# Side-chain swaps in a minibinder against ribosomal protein uL23

The target is large ribosomal subunit protein uL23 from Candidatus Doudnabacteria.

Target sequence: MSVLVKPIISEKAGKLATLGKYVFEVQTKANASEIKKEIEKVYKVKVASVNTIRLHGKVRRQGRQVGRTANRKKAVVTLIPGQTIEGLSEPA

Starting binder sequence: SNDEEEIREILRYLFEYGRILIRKVRAARGDPGERERRIRSARRFMEIIRRYLDRIDDDELRRIFRELERELRELQ

Predicted starting complex, target first:
């Protein structure tokens, strides 16, 4: 089963890329094995490890409307040594 | 919401970054080695965008992507 991943692109993410680590926002249903397979397929790299982090939704207000944002999940993906994702390794 | 709408939001996010990469190519005008490195990085990022785009049937996003690719080609 395929899962969706979105790369997190930021100055902090750029620093992690020098360590072979990349951050993705992933579907909350995704487990580490599914994330590894999807990253290897989409980015054509080999993944050494995946660490997931659940993020709770926040309460927000816009005028009279009050809602809670959906829960999210992040994955810190470590590539095998010597591999990079060139499009995501750009320094700020 | 369904996976298609999520893919569209991912693509819009990636398009914004693609535009940033193109601006960085332009900004390296006086440093040919750095400029060439930034062009290579931007081309790899366009390949990443295409893989997401291939998962959805959306002519408007395809048109936007082709414009982005054209901008990069004009800098080469």
């Amino acid at each position: 089963m395929s899962v969706l991943v979105k790369p997190i692109i930021s100055e902090k993410a750029g620093k992690l890329a020098t360590l072979g680590k990349y951050v993705f926002e992933v579907q909350t249903k995704a487990n580490a094995s599914e994330i590894k397979k999807e990253i290897e397929k989409v980015y054509k790299v080999k993944v050494a490890s995946v660490n997931t982090i659940r993020l709770h939704g926040k309460v927000r207000r816009q005028g009279r409307q009050v809602g809670r944002t959906a829960n999210r999940k992040k994955a810190v993906v470590t590539l095998i040594p010597g591999q990079t994702i060139e499009g995501l390794s750009e320094p700020a | 919401s369904n996976d298609e709408e999520e893919i569209r939001e991912i693509l819009r996010y990636l398009f914004e970054y693609g535009r940033i990469l193109i601006r960085k190519v332009r900004a390296a005008r006086g440093d040919p080695g750095e400029r060439e490195r930034r062009i290579r990085s931007a081309r790899r990022f366009m390949e990443i965008i295409r893989r997401y785009l291939d998962r959805i049937d959306d002519d408007e996003l395809r048109r936007i992507f082709r414009e982005l690719e054209r901008e990069l080609r004009e800098l080469q």

Every structure and effect described here comes from computational prediction, and none has been measured.

## The first helix and the target's N-terminal stretch

The first variant, Y13F in the binder's first helix, is predicted to bind far worse than the starting design. Y13 lies against target K6 and I9 and forms hydrogen bonds with the backbone of target P7 and I9. Phenylalanine keeps the ring but lacks the hydroxyl, and the variant cannot be placed on the target with confidence. The hydroxyl probably fixes the ring against the target's exposed backbone.

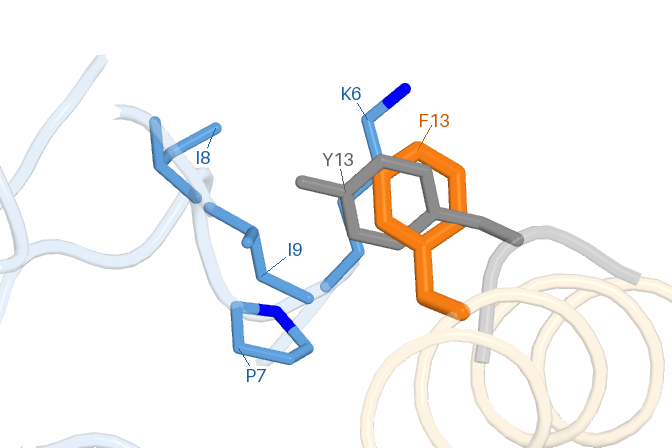
Y13F beside target K6, P7, I8 and I9, with the old side chain in gray, the new one in orange and target residues in blue. Dashes in these pictures mark polar contacts in a single prediction; the text follows the consensus of the predictions, so the two can differ.

With E6Q, computed binding also drops steeply. Binder E6 rests against target L4 and forms a hydrogen bond with target Q27. Glutamine is about the same size and can also make hydrogen bonds, yet no reliable complex emerges. The contacts do not explain so large a loss.

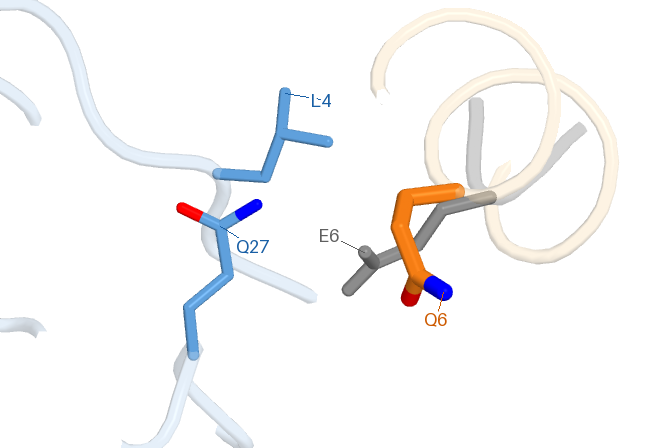
E6Q, laid onto the starting design's pose, near target L4 and Q27.

## The second helix opposite target E86

R40K is predicted to be harmless, though it brings no gain. Binder R40 forms a salt bridge with target E86, whereas the shorter lysine only grazes that residue. This bridge seems dispensable, at least while the positive charge remains. The starting design stays the best so far.

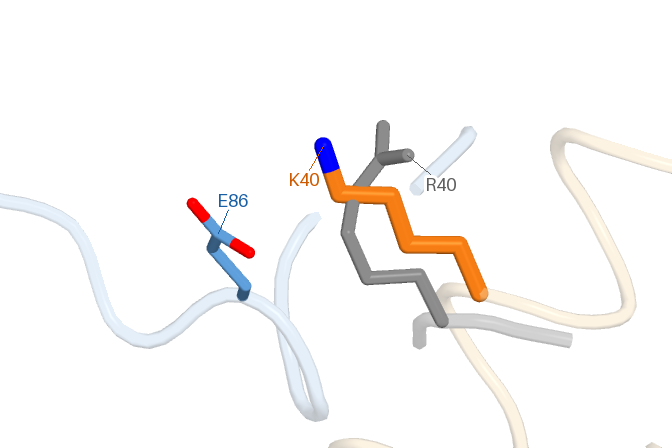
R40K next to target E86.

One helical turn along, R44I is strongly disfavored by the calculation. Binder R44 both lies against target E86 and forms a salt bridge with it. Isoleucine is short, branched and uncharged, and the variant has no dependable binding mode. R44 probably matters because it supplies reach and a complementary charge together.

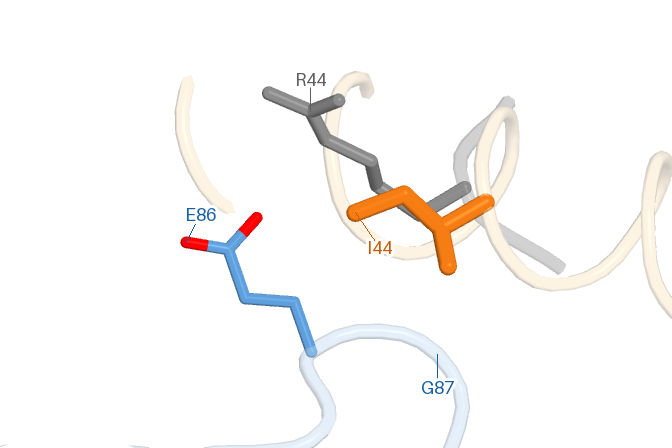
R44I with target E86 and G87.

## Around target K6 and E86

I10L, in the first helix, outperforms the starting design in silico. Either side chain sits against target K6, so the visible differences lie elsewhere. Binder Y13 gains contact with target P7, and binder Y52 gains a hydrogen bond to target E38. Meanwhile, binder D3 and E6 lose contact with target L4, and Y13 gives up its hydrogen bond to the target I9 backbone.

Leucine branches farther from the backbone than isoleucine and generally suits a helix better, so it may let the binder settle into a better fit. I10L is carried forward, and this variant becomes the best design so far.

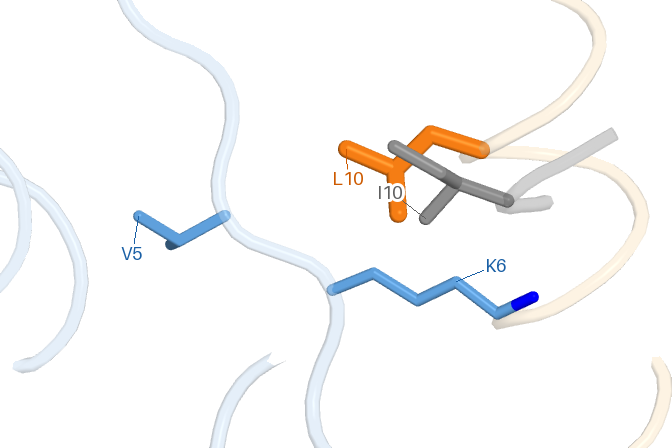
I10L beside target V5 and K6.

On that background, R44E is predicted to bind much worse. The swap replaces the arginine that pairs with target E86 by a negative side chain, and the position of the binder becomes uncertain. Repulsion may contribute, but uncharged isoleucine also fares badly here. The simplest reading of both variants is that the arginine's contact with E86 is hard to do without.

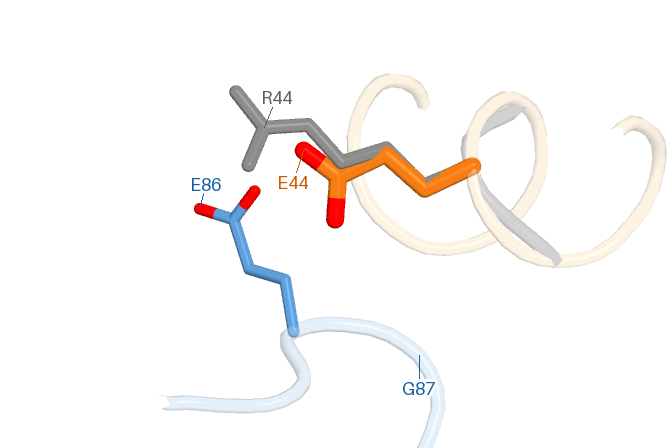
R44E, laid onto the earlier design's pose, near target E86 and G87.

## The binder's N-terminus and its helical faces

Computed binding falls sharply with N2P. Binder N2 has no consistent contact with the target, yet the proline variant yields no trustworthy complex. Proline restricts the backbone and could alter the start of the first helix, but the contacts offer no explanation.

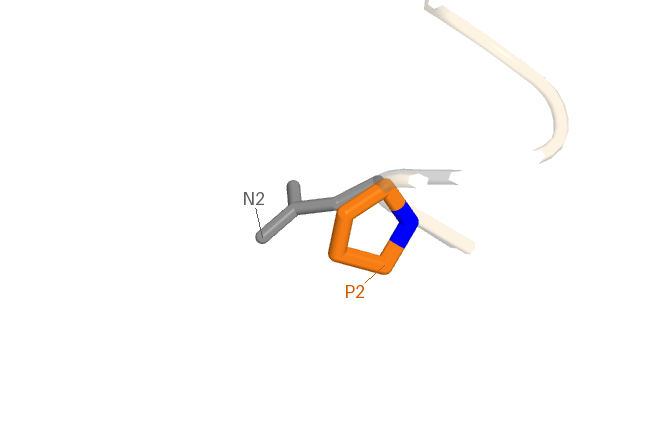
N2P, laid onto the earlier design's pose, with no target residue close enough to draw.

The variant Y17W/K24R/M46L/I48V underperforms badly in silico. In the best design so far, binder Y17 lies against target I9 and forms a hydrogen bond with the target G87 backbone. Binder K24 bonds to the backbone of target P91, binder I48 rests on target Y43, and binder M46 makes no lasting contact.

Tryptophan is bulkier than tyrosine and lacks its hydroxyl, while valine offers less nonpolar surface than isoleucine. Either could loosen the fit, but with the swaps combined and no reliable structure, none can be singled out.

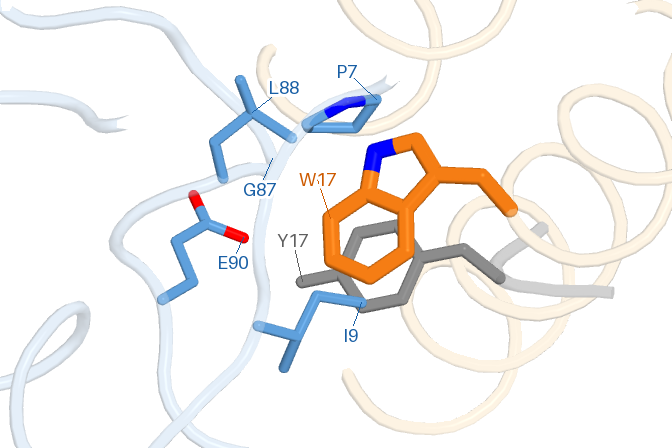
Y17W among target P7, I9, G87, L88 and E90.

D3E leaves computed binding about where it was. Binder D3 has no persistent partner in the best design so far, and the longer glutamate reaches target S2 to form a hydrogen bond. A bond at this exposed edge may be worth little because water competes for both partners. The swap is not kept at this point.

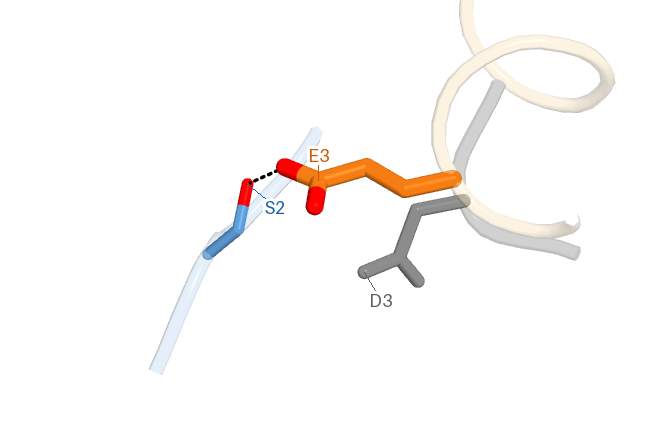
D3E next to target S2.

E6D/R38E/R40V/R44L is predicted to be very harmful. It shortens binder E6, which bonds to target Q27, and reverses the charge of binder R38, now only in slight contact with target E90. It also replaces both arginines that form salt bridges with target E86 by nonpolar residues. The calculation finds no convincing placement. Losing R44 could be enough, given the single swaps there, although the other changes may add to the damage.

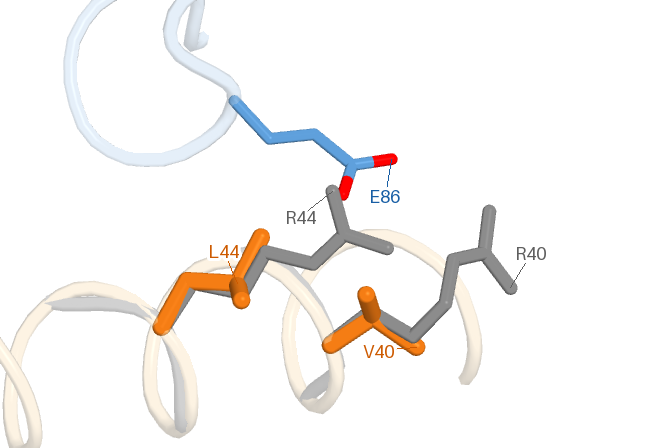
R44L and R40V, laid onto the earlier design's pose, near target E86.

## The target's C-terminal tail and the binder's tyrosines

K24R on its own is neither favored nor disfavored by the calculation. Binder K24 forms a hydrogen bond with the target P91 backbone, whereas arginine makes a salt bridge with target E90. One polar contact replaces another, apparently at similar value, and the best design so far keeps its lysine.

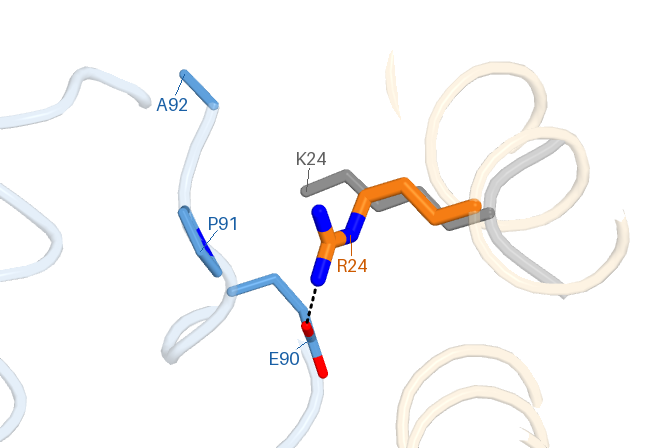
K24R beside target E90, P91 and A92.

For Y13F/R40M/Y52P/R55L, computed binding goes down a long way. Binder Y13 again loses the hydroxyl that can bond to the target P7 backbone. Binder R40 and R55 lose the charges behind their salt bridges to target E86 and E38, respectively. Binder Y52, which lies against target V42 and bonds to target E38 and the V5 backbone, becomes a proline that may kink the second helix.

No dependable complex is predicted. Y13F alone is very harmful in the starting design, so this result says little about the other swaps individually.

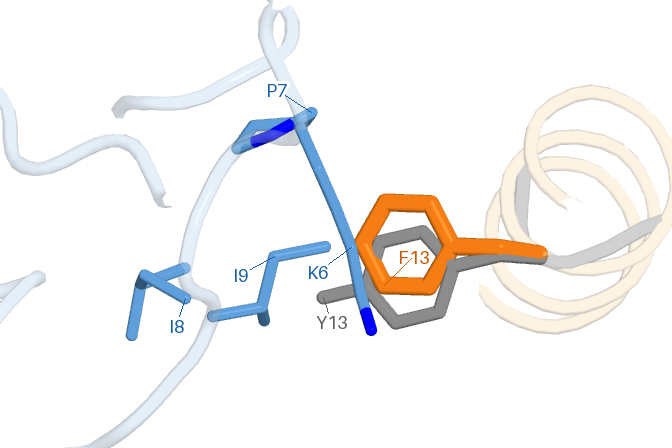
Y13F, laid onto the earlier design's pose, near target K6, P7, I8 and I9.

## The connecting loop and the flanking helices

D31N is predicted to bind about as well as the best design so far. Position 31 sits in the loop between the binder's helices, and neither aspartate nor asparagine stays in contact with the target. Removing a charge this far from the interface seems to matter little, and the swap is not carried forward.

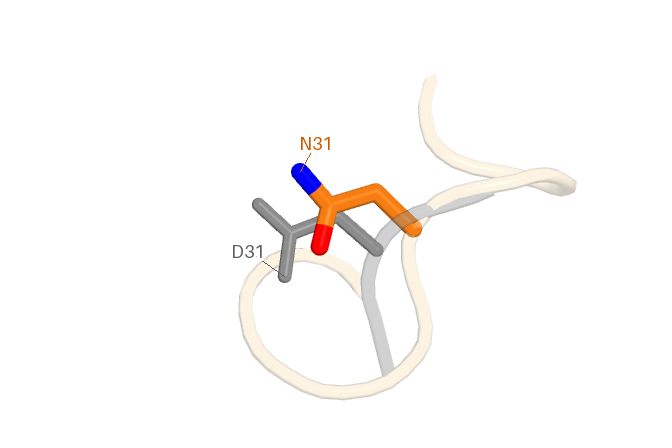
D31N, with no target residue near enough to be shown.

The calculation heavily disfavors E9R/L10I/K24Y/G30N. L10I undoes the earlier gain beside target K6, and K24Y replaces the lysine that bonds to the target P91 backbone with a bulky, uncharged ring near target E90. Binder E9 and the loop residue G30 have no regular target partners, though swaps there could affect the binder's own shape. The variant cannot be positioned reliably, and the cause is unresolved. Isoleucine at position 10 is unlikely to be the whole story, since the starting design accommodates it.

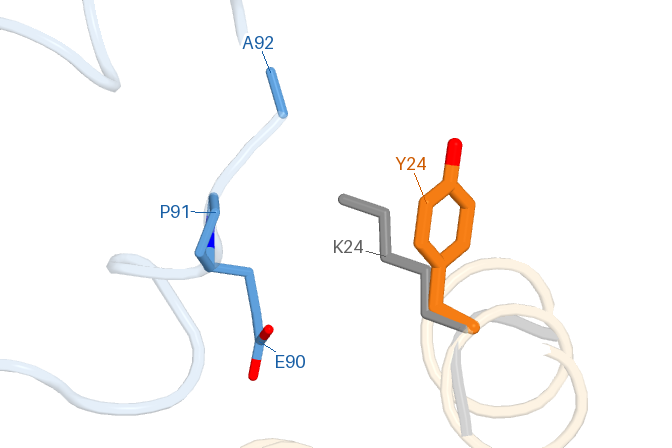
K24Y, laid onto the earlier design's pose, near target E90, P91 and A92.

Y17M/R40M/I48W/Y52V is predicted to bind far worse. Binder Y17 and Y52 both lose their rings and hydroxyls, and with them the means to bond to target G87, V5 and E38. Binder R40 loses its charge opposite target E86, and a large tryptophan replaces binder I48 against target Y43. Lost hydrogen bonds and crowding are both plausible causes, but the modelled complex is too uncertain to distinguish them.

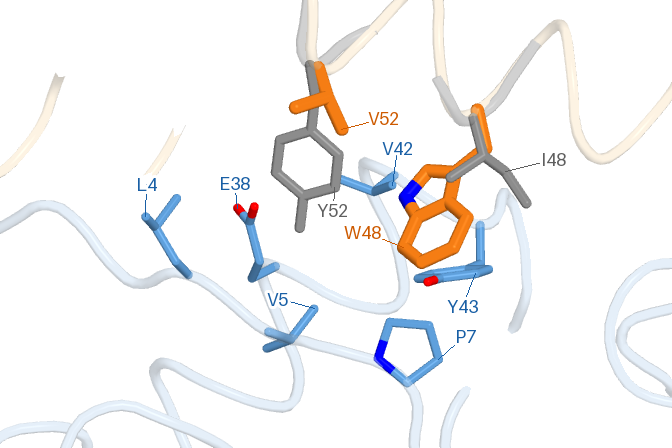
I48W and Y52V, laid onto the earlier design's pose, among target L4, V5, P7, E38, V42 and Y43.

D3E/E6R/I20T/K24R, all in the first helix, outperforms the best design so far in silico. Binder E3 forms a hydrogen bond with target S2. Binder R24 trades the lysine's backbone hydrogen bond for a salt bridge with target E90 and also leans against target P91. Binder R6 only brushes target L4 and Q27, giving up the glutamate's hydrogen bond, and position 20 has no steady target partner as either isoleucine or threonine.

D3E and K24R each make little difference alone, so the gain may come from E6R, from I20T or from the combination. The result also shows that position 6 need not be negative or bonded to target Q27 in this setting, despite the poor showing of E6Q. All four swaps are kept.

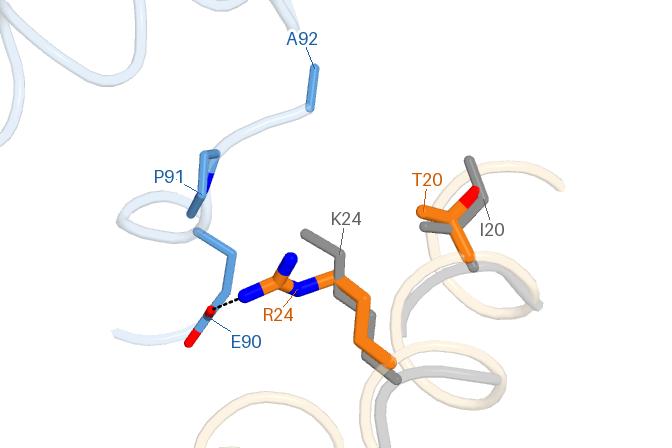
K24R and I20T with target E90, P91 and A92.

## The resulting complex

The best design overall carries D3E/E6R/I10L/I20T/K24R. It is predicted to bind far better than the starting design, and its interface is modelled with confidence.

Final binder sequence: SNEEERIRELLRYLFEYGRTLIRRVRAARGDPGERERRIRSARRFMEIIRRYLDRIDDDELRRIFRELERELRELQ

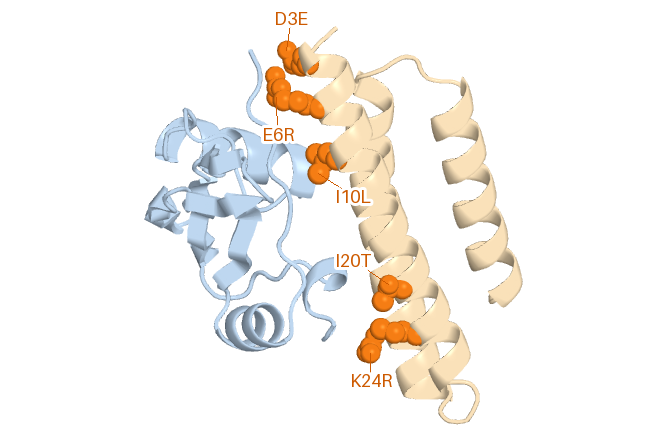
The whole final complex, with the target in pale blue, the binder in pale orange and the side chains that differ from the start as orange spheres.

## What this target wants from a binder

Along the target's N-terminal stretch, the predictions favor nonpolar side chains combined with hydrogen bonds to the backbone. Binder I7, L10 and L14 meet target L4, K6 and P7, with leucine preferred over isoleucine at position 10. Binder position 13 favors tyrosine, whose hydroxyl appears important. Binder Y17 and Y52 make similar mixed contacts, while binder F45 and I48 cover target L88 and Y43. The case for keeping these four rests on the modelled contacts and, apart from F45, on combined swaps.

Opposite the target's acidic residues, the predictions favor positive side chains, most clearly binder R44 at target E86. Binder R24 and R37 pair with target E90, which also forms a hydrogen bond with binder S41, and binder R55 pairs with target E38. Binder positions 3, 24, 31 and 40 each tolerate the conservative swap tried there.

The calculations argue against removing the Y13 hydroxyl, making position 44 nonpolar or acidic, and stripping several polar contacts at once. They also disfavor proline at binder position 2 and glutamine at position 6, for reasons the contacts leave open. An extra hydrogen bond or salt bridge at the rim does not by itself ensure better predicted binding.